User: The target is a glutathione peroxidase from Oceanospirillaceae.

Target sequence: MSDKPELPNQLSVNPKSKFYAEEYFEHEIGIRLNGKERNDVEEYCISEGWVKISSPVAKDRFGRPMLVKLKGTVEAYYK

Starting nanobody: EVQLVESGGGLVQAGGSLRLSCVASGITISDHVLAWYRQPPGNERDWVATIEGEKTNYADSVKGRFTVSRDNAKNTLYLQMNSLEPEDTATYYCWDFQNMIWGQGTLVTVSS

Folding the sequences together gives this model.
Amino acid sequence: MSDKPELPNQLSVNPKSKFYAEEYFEHEIGIRLNGKERNDVEEYCISEGWVKISSPVAKDRFGRPMLVKLKGTVEAYYK
Amino acid sequence: EVQLVESGGGLVQAGGSLRLSCVASGITISDHVLAWYRQPPGNERDWVATIEGEKTNYADSVKGRFTVSRDNAKNTLYLQMNSLEPEDTATYYCWDFQNMIWGQGTLVTVSS
């Protein structure tokens, strides 16, 4: 058995999310969307085909960065 | 291959209007988050507007004057620019957040 658990279908970096699981963050995780690597992903779901990013340029009505859902083919992997 | 092609730029007097188009190929724009950016001469690209589904957001400097929209049948993103000011002079680019790709840009020059 590998020291790296198999990455789940859905995972969030937000500790308050029900999809957060700290054991996965002992190693660096890479995310590709449509075959292109991204470094800005806060959450992904492989089966539904999306990632969520925080957009530093787009803000909600309170001036806070928006979460933006980007649809596409998602790959998650250990670096 | 994903391509974004902007058009509709030109020379316009202050107070005038222009509509920019961004024709997409290789994606279905209704499934994507798209944005307009602009690059004033000698400056970095600045965010202008974003469209995500039916939700739109605008930079404060253009709010009330610019409107982003899309026509899914034509796979085209639009930017309607009204009450143009000389400070709006820039090359305007469309951006696809999913593929992290820019168009080639279209130049808008607003004369006083």
């Amino acid at each position: 058995m590998s020291d790296k658990p198999e990455l789940p279908n859905q995972l969030s970096v937000n500790p308050k999310s029900k999809f957060y699981a700290e054991e996965y963050f002992e190693h660096e995780i890479g995310i590709r969307l449509n075959g292109k690597e991204r470094n800005d992903v806060e959450e992904y779901c492989i089966s539904e085909g999306w990632v969520k990013i925080s957009s530093p340029v787009a803000k909600d009505r309170f001036g806070r960065p928006m979460l933006v859902k980007l649809k596409g083919t998602v790959e998650a992997y250990y670096k | 291959e994903v391509q974004l092609v902007e058009s509709g730029g030109g020379l316009v007097q202050a107070g005038g209007s222009l509509r920019l188009s961004c024709v997409a190929s290789g994606i279905t724009i209704s499934d994507h988050v798209l944005a307009w950016y602009r690059q004033p001469p000698g400056n970095e690209r600045d965010w202008v507007a974003t469209i995500e589904g039916e939700k739109t957001n605008y930079a404060d400097s253009v709010k009330g004057r610019f409107t982003v929209s899309r026509d899914n049948a034509k796979n085209t993103l639009y930017l309607q620019m009204n009450s143009l000011e000389p400070e709006d002079t820039a090359t305007y680019y469309c951006w696809d957040f999913q593929n992290m790709i820019w168009g080639q840009g279209t130049l808008v020059t607003v004369s006083s």

Advisor: Every structure and binding outcome here is a prediction drawn from a modeled interface, not a measurement.

User: With residues numbered sequentially along each chain, the first trial is N57→W in the binder's CDR2. What happens?

Advisor: Predicted affinity stays about the same. N57 rests against target M66, and tryptophan does likewise, so the much larger ring finds no new partner. The starting design remains the running best.

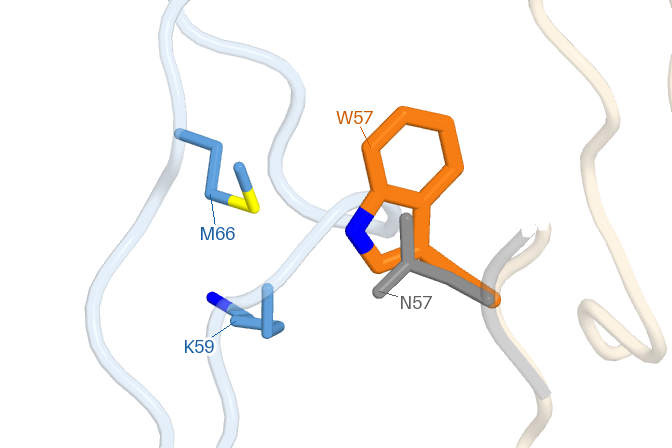
N57→W, with the old side chain in gray, the new one in orange, and target K59 and M66 in blue. Here and below, any dashes link polar atoms that lie close in one sampled model; only those that persist from model to model count as bonds in the text.

User: What about F97→W in CDR3?

Advisor: This change is predicted to impair binding and is dropped. F97 lies against target L70, and its backbone hydrogen-bonds to target R38. Tryptophan leaves the binder without a reliable placement. The double ring may be too bulky here, though there are no new contacts to confirm that.

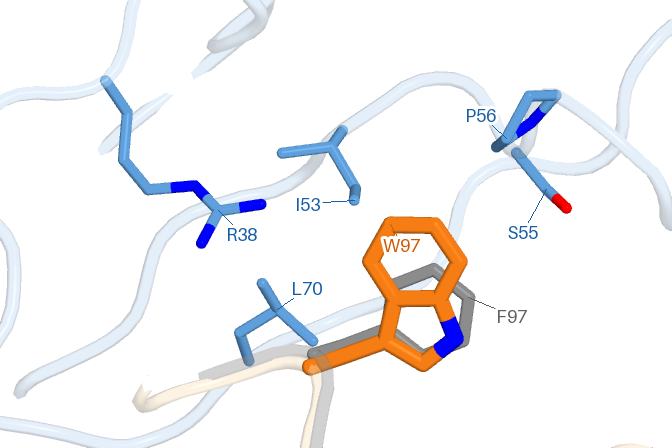
F97→W with target R38, I53, S55, P56 and L70.

User: How does N57→Q in CDR2 fare?

Advisor: Computed binding is essentially unchanged, so N57 stays. Glutamine meets target A58 instead of M66, while the binder's framework residue W47 loses its own contact with A58. These exchanges seem to bring no net gain.

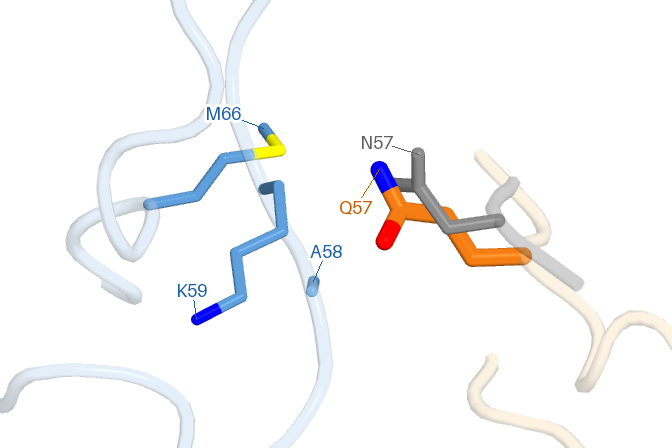
N57→Q with target A58, K59 and M66.

User: And K55→A, also in CDR2?

Advisor: Predicted affinity holds level, and the change is not kept. K55 only grazes target M66, and alanine makes no lasting contact. Binder W47 also parts from target A58, and binder N57 from M66, which suggests that those contacts contribute little.

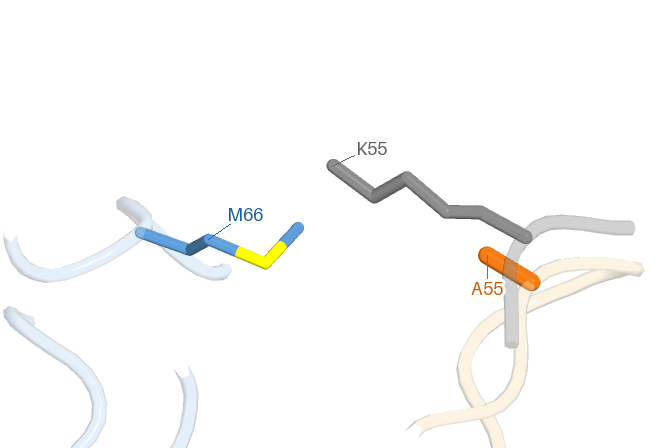
K55→A with target M66.

User: What does F97→Y do in CDR3?

Advisor: It makes little difference to computed binding, so F97 remains. Tyrosine preserves both the backbone hydrogen bond to target R38 and the contact with target L70, with no evident gain from its hydroxyl. Binder W47 and N57 again lose touch with target A58 and M66, respectively.

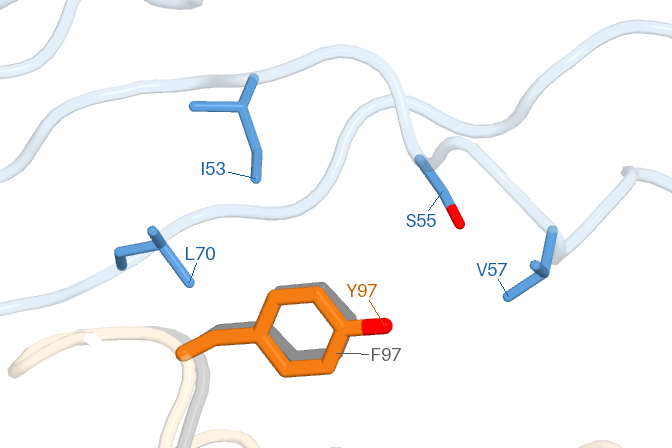
F97→Y with target I53, S55, V57 and L70.

User: The next trial is Q98→N in CDR3. What is the result?

Advisor: Predicted affinity increases, making this the running best. Q98 sits against target L33 and L70. Asparagine gives up L33, keeps L70 and adds a hydrogen bond to the backbone of target K71. Being one methylene shorter probably puts its amide where it can pair with that strand.

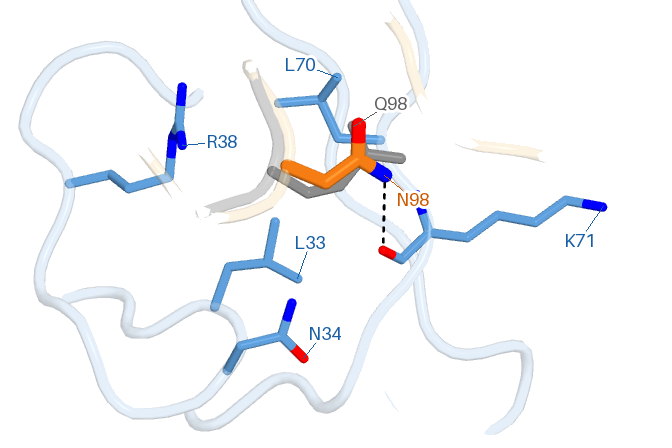
Q98→N with target L33, N34, R38, L70 and K71.

User: From that design, what about N98→P?

Advisor: Computed binding goes down sharply, and N98 is retained. Where asparagine engages target L70 and the K71 backbone, proline yields no dependable binding arrangement. It lacks the side-chain amide and restricts the loop's backbone, either of which could explain the loss.

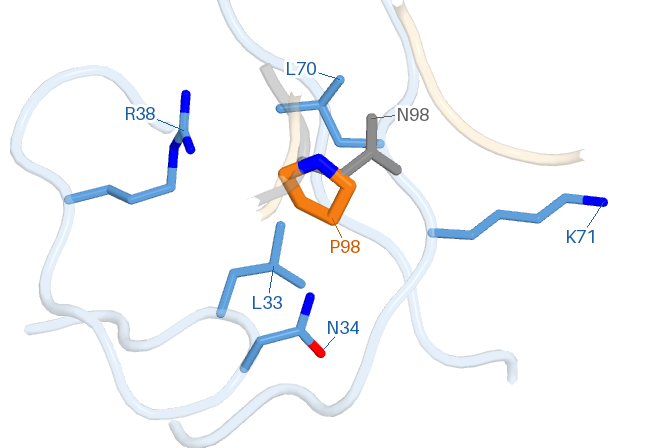
N98→P laid onto the earlier design's pose, with target L33, N34, R38, L70 and K71.

User: How about M100→Y, further along CDR3?

Advisor: It is predicted to impair binding severely, so M100 stays. Methionine lies against target K36 and R38, whereas the tyrosine variant cannot be placed with confidence. A flexible side chain may fit along those long residues in a way that a rigid ring cannot.

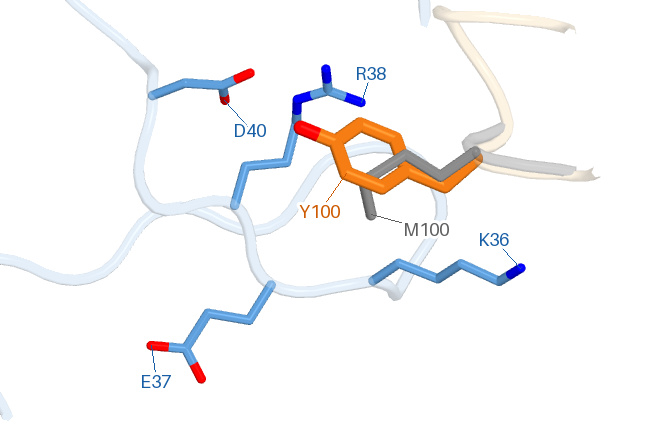
M100→Y laid onto the earlier design's pose, with target K36, E37, R38 and D40.

User: Moving to CDR1, what happens with D31→R?

Advisor: Predicted affinity decreases, and the change is discarded. D31 touches target K71 and forms a salt bridge with it. Arginine, positive like the lysine, holds no stable contact, and the binder shifts.

Binder N98 loses target L70 and its bond to the K71 backbone, and binder N99 loses a hydrogen bond to target N34. In exchange, binder W47 reaches target M66, F97 reaches target V68, and the N98 backbone bonds to target R38. These gains apparently fail to compensate.

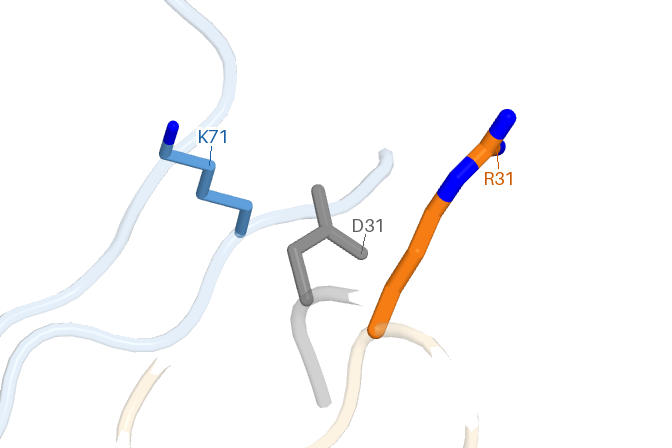
D31→R with target K71.

User: And D31→Y?

Advisor: Computed binding goes down here too, so D31 is kept. Tyrosine cannot form the salt bridge to target K71 and finds no consistent partner. The binder shifts, losing the hydrogen bonds from N98 to target K71 and from N99 to target N34. Since a neutral residue also hurts, losing aspartate's attraction to the lysine explains both results better than repulsion alone.

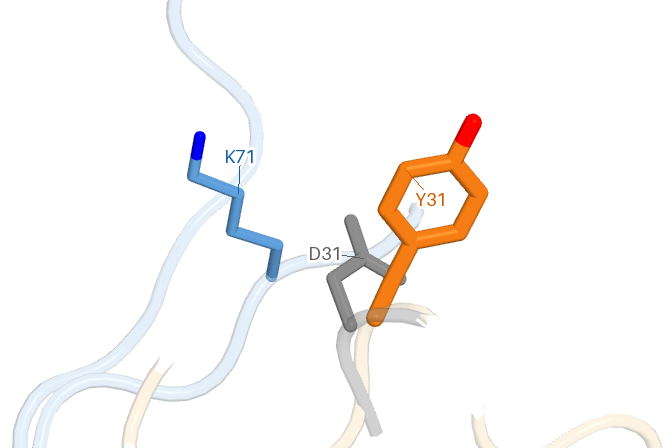
D31→Y with target K71.

User: What comes of I101→L in CDR3?

Advisor: Predicted affinity barely moves, and the running best keeps I101. Isoleucine just brushes target K36, and leucine has no persistent contact, so this position appears peripheral.

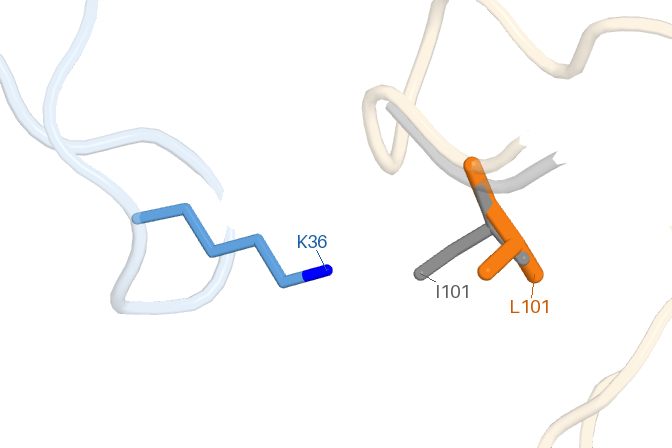
I101→L with target K36.

User: Next is E52→I in CDR2. How does it do?

Advisor: The change is predicted to improve binding and joins N98 in the running best. E52 hydrogen-bonds to the backbone of target K69 in the starting design, but with N98 present it simply leans on target V68. Isoleucine contacts the same valine. A branched hydrocarbon probably suits that nonpolar surface better than a carboxylate, which is costly to shield from water.

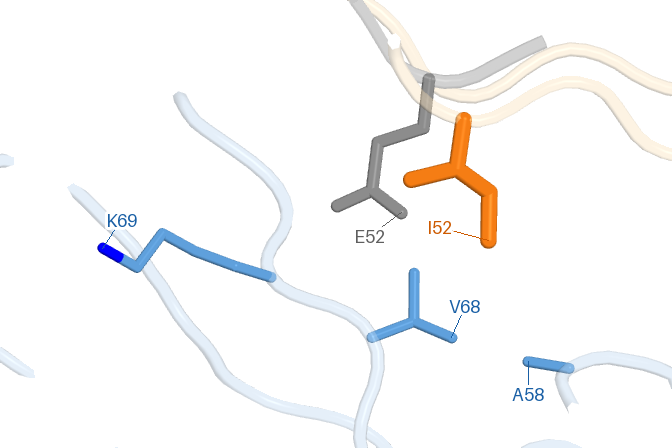
E52→I with target A58, V68 and K69.

User: What about F97→T in CDR3?

Advisor: Computed binding is about level, so F97 stays. Phenylalanine now touches target V57 as well as L70. Threonine loses V57 but retains L70 and the backbone hydrogen bond to target R38. An aromatic ring therefore seems optional: phenylalanine, tyrosine and threonine all serve, and only the larger tryptophan does not.

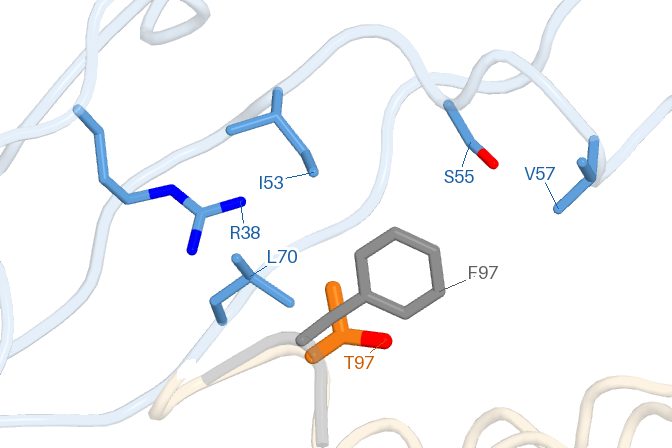
F97→T with target R38, I53, S55, V57 and L70.

User: And I52→S in CDR2?

Advisor: Predicted affinity decreases steeply, and I52 is retained. Serine loses the contact with target V68 and gains no stable replacement. Elsewhere, the hydrogen bond from binder N99 to target N34 disappears. Both glutamate and isoleucine reach V68, so this position seems to need enough length first, with nonpolar character an added benefit.

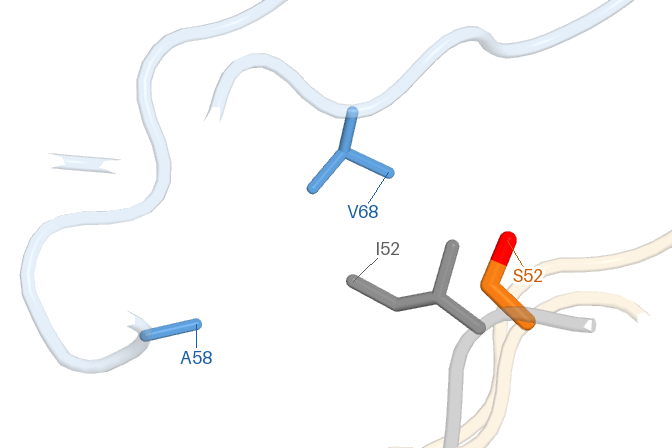
I52→S with target A58 and V68.

User: How does N98→L in CDR3 turn out?

Advisor: Computed binding goes down by a large margin, so N98 stays. Asparagine contacts target L70 and bonds to the K71 backbone, while the leucine variant has no trustworthy placement. Leucine is similar in size, but its side chain cannot hydrogen-bond. Taken with glutamine and proline, this suggests a need for a polar amide, preferably a short one.

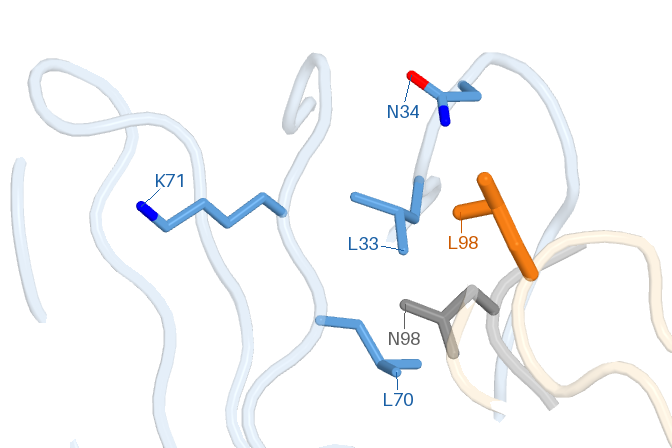
N98→L with target L33, N34, L70 and K71.

User: What does N99→M do in CDR3?

Advisor: Computed binding goes up, and the change enters the running best. N99 hydrogen-bonds to target N34 and, through its backbone, to target K36. Methionine keeps the backbone bond and lies against N34, while the backbone of binder N98 picks up a hydrogen bond to N34. The gain plausibly comes from adding close packing while N34 still has a polar partner.

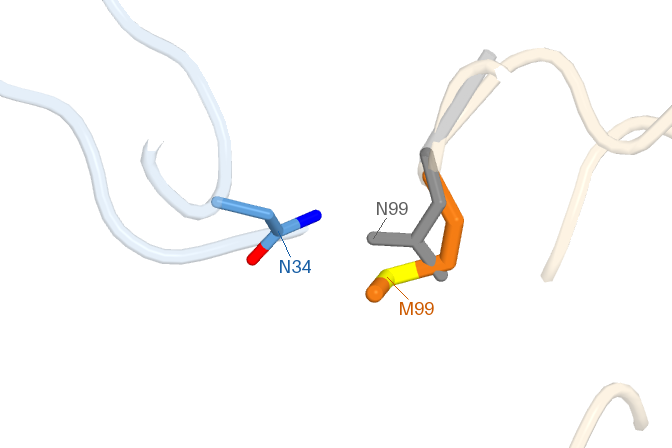
N99→M with target N34.

User: Which design is best overall?

Advisor: It is the one carrying E52→I, Q98→N and N99→M. Its predicted affinity is far higher than the starting nanobody's, though confidence in the modeled interface is only moderate.

Final sequence: EVQLVESGGGLVQAGGSLRLSCVASGITISDHVLAWYRQPPGNERDWVATIIGEKTNYADSVKGRFTVSRDNAKNTLYLQMNSLEPEDTATYYCWDFNMMIWGQGTLVTVSS

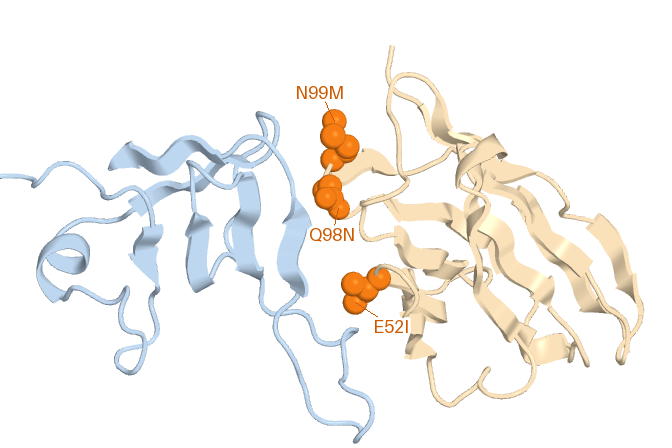
The whole final complex, with the target in pale blue, the binder in pale orange, and the side chains changed by E52→I, Q98→N and N99→M as orange spheres.

User: So what does this target want from a binder?

Advisor: The predictions favor nonpolar cover for target V57, V68 and L70, supplied by binder V33, W47, I52 and F97. Position 52 does best with a hydrophobic side chain long enough to reach V68. Position 97 accepts phenylalanine, tyrosine or threonine.

They also favor a CDR3 whose backbone, from 97 to 100, hydrogen-bonds to target N34, K36 and R38. Within that stretch, the preferred side chains are a short amide at 98 for the target K71 backbone, and flexible methionines at 99 and 100 to lie along the target loop. In CDR1, aspartate is favored at 31 beside target K71, although the final model shows contact there without the salt bridge.

The changes tried at binder positions 55, 57 and 101 offer no predicted gain. Those the predictions advise against are arginine or tyrosine at 31, serine at 52, tryptophan at 97, proline or leucine at 98, and tyrosine at 100.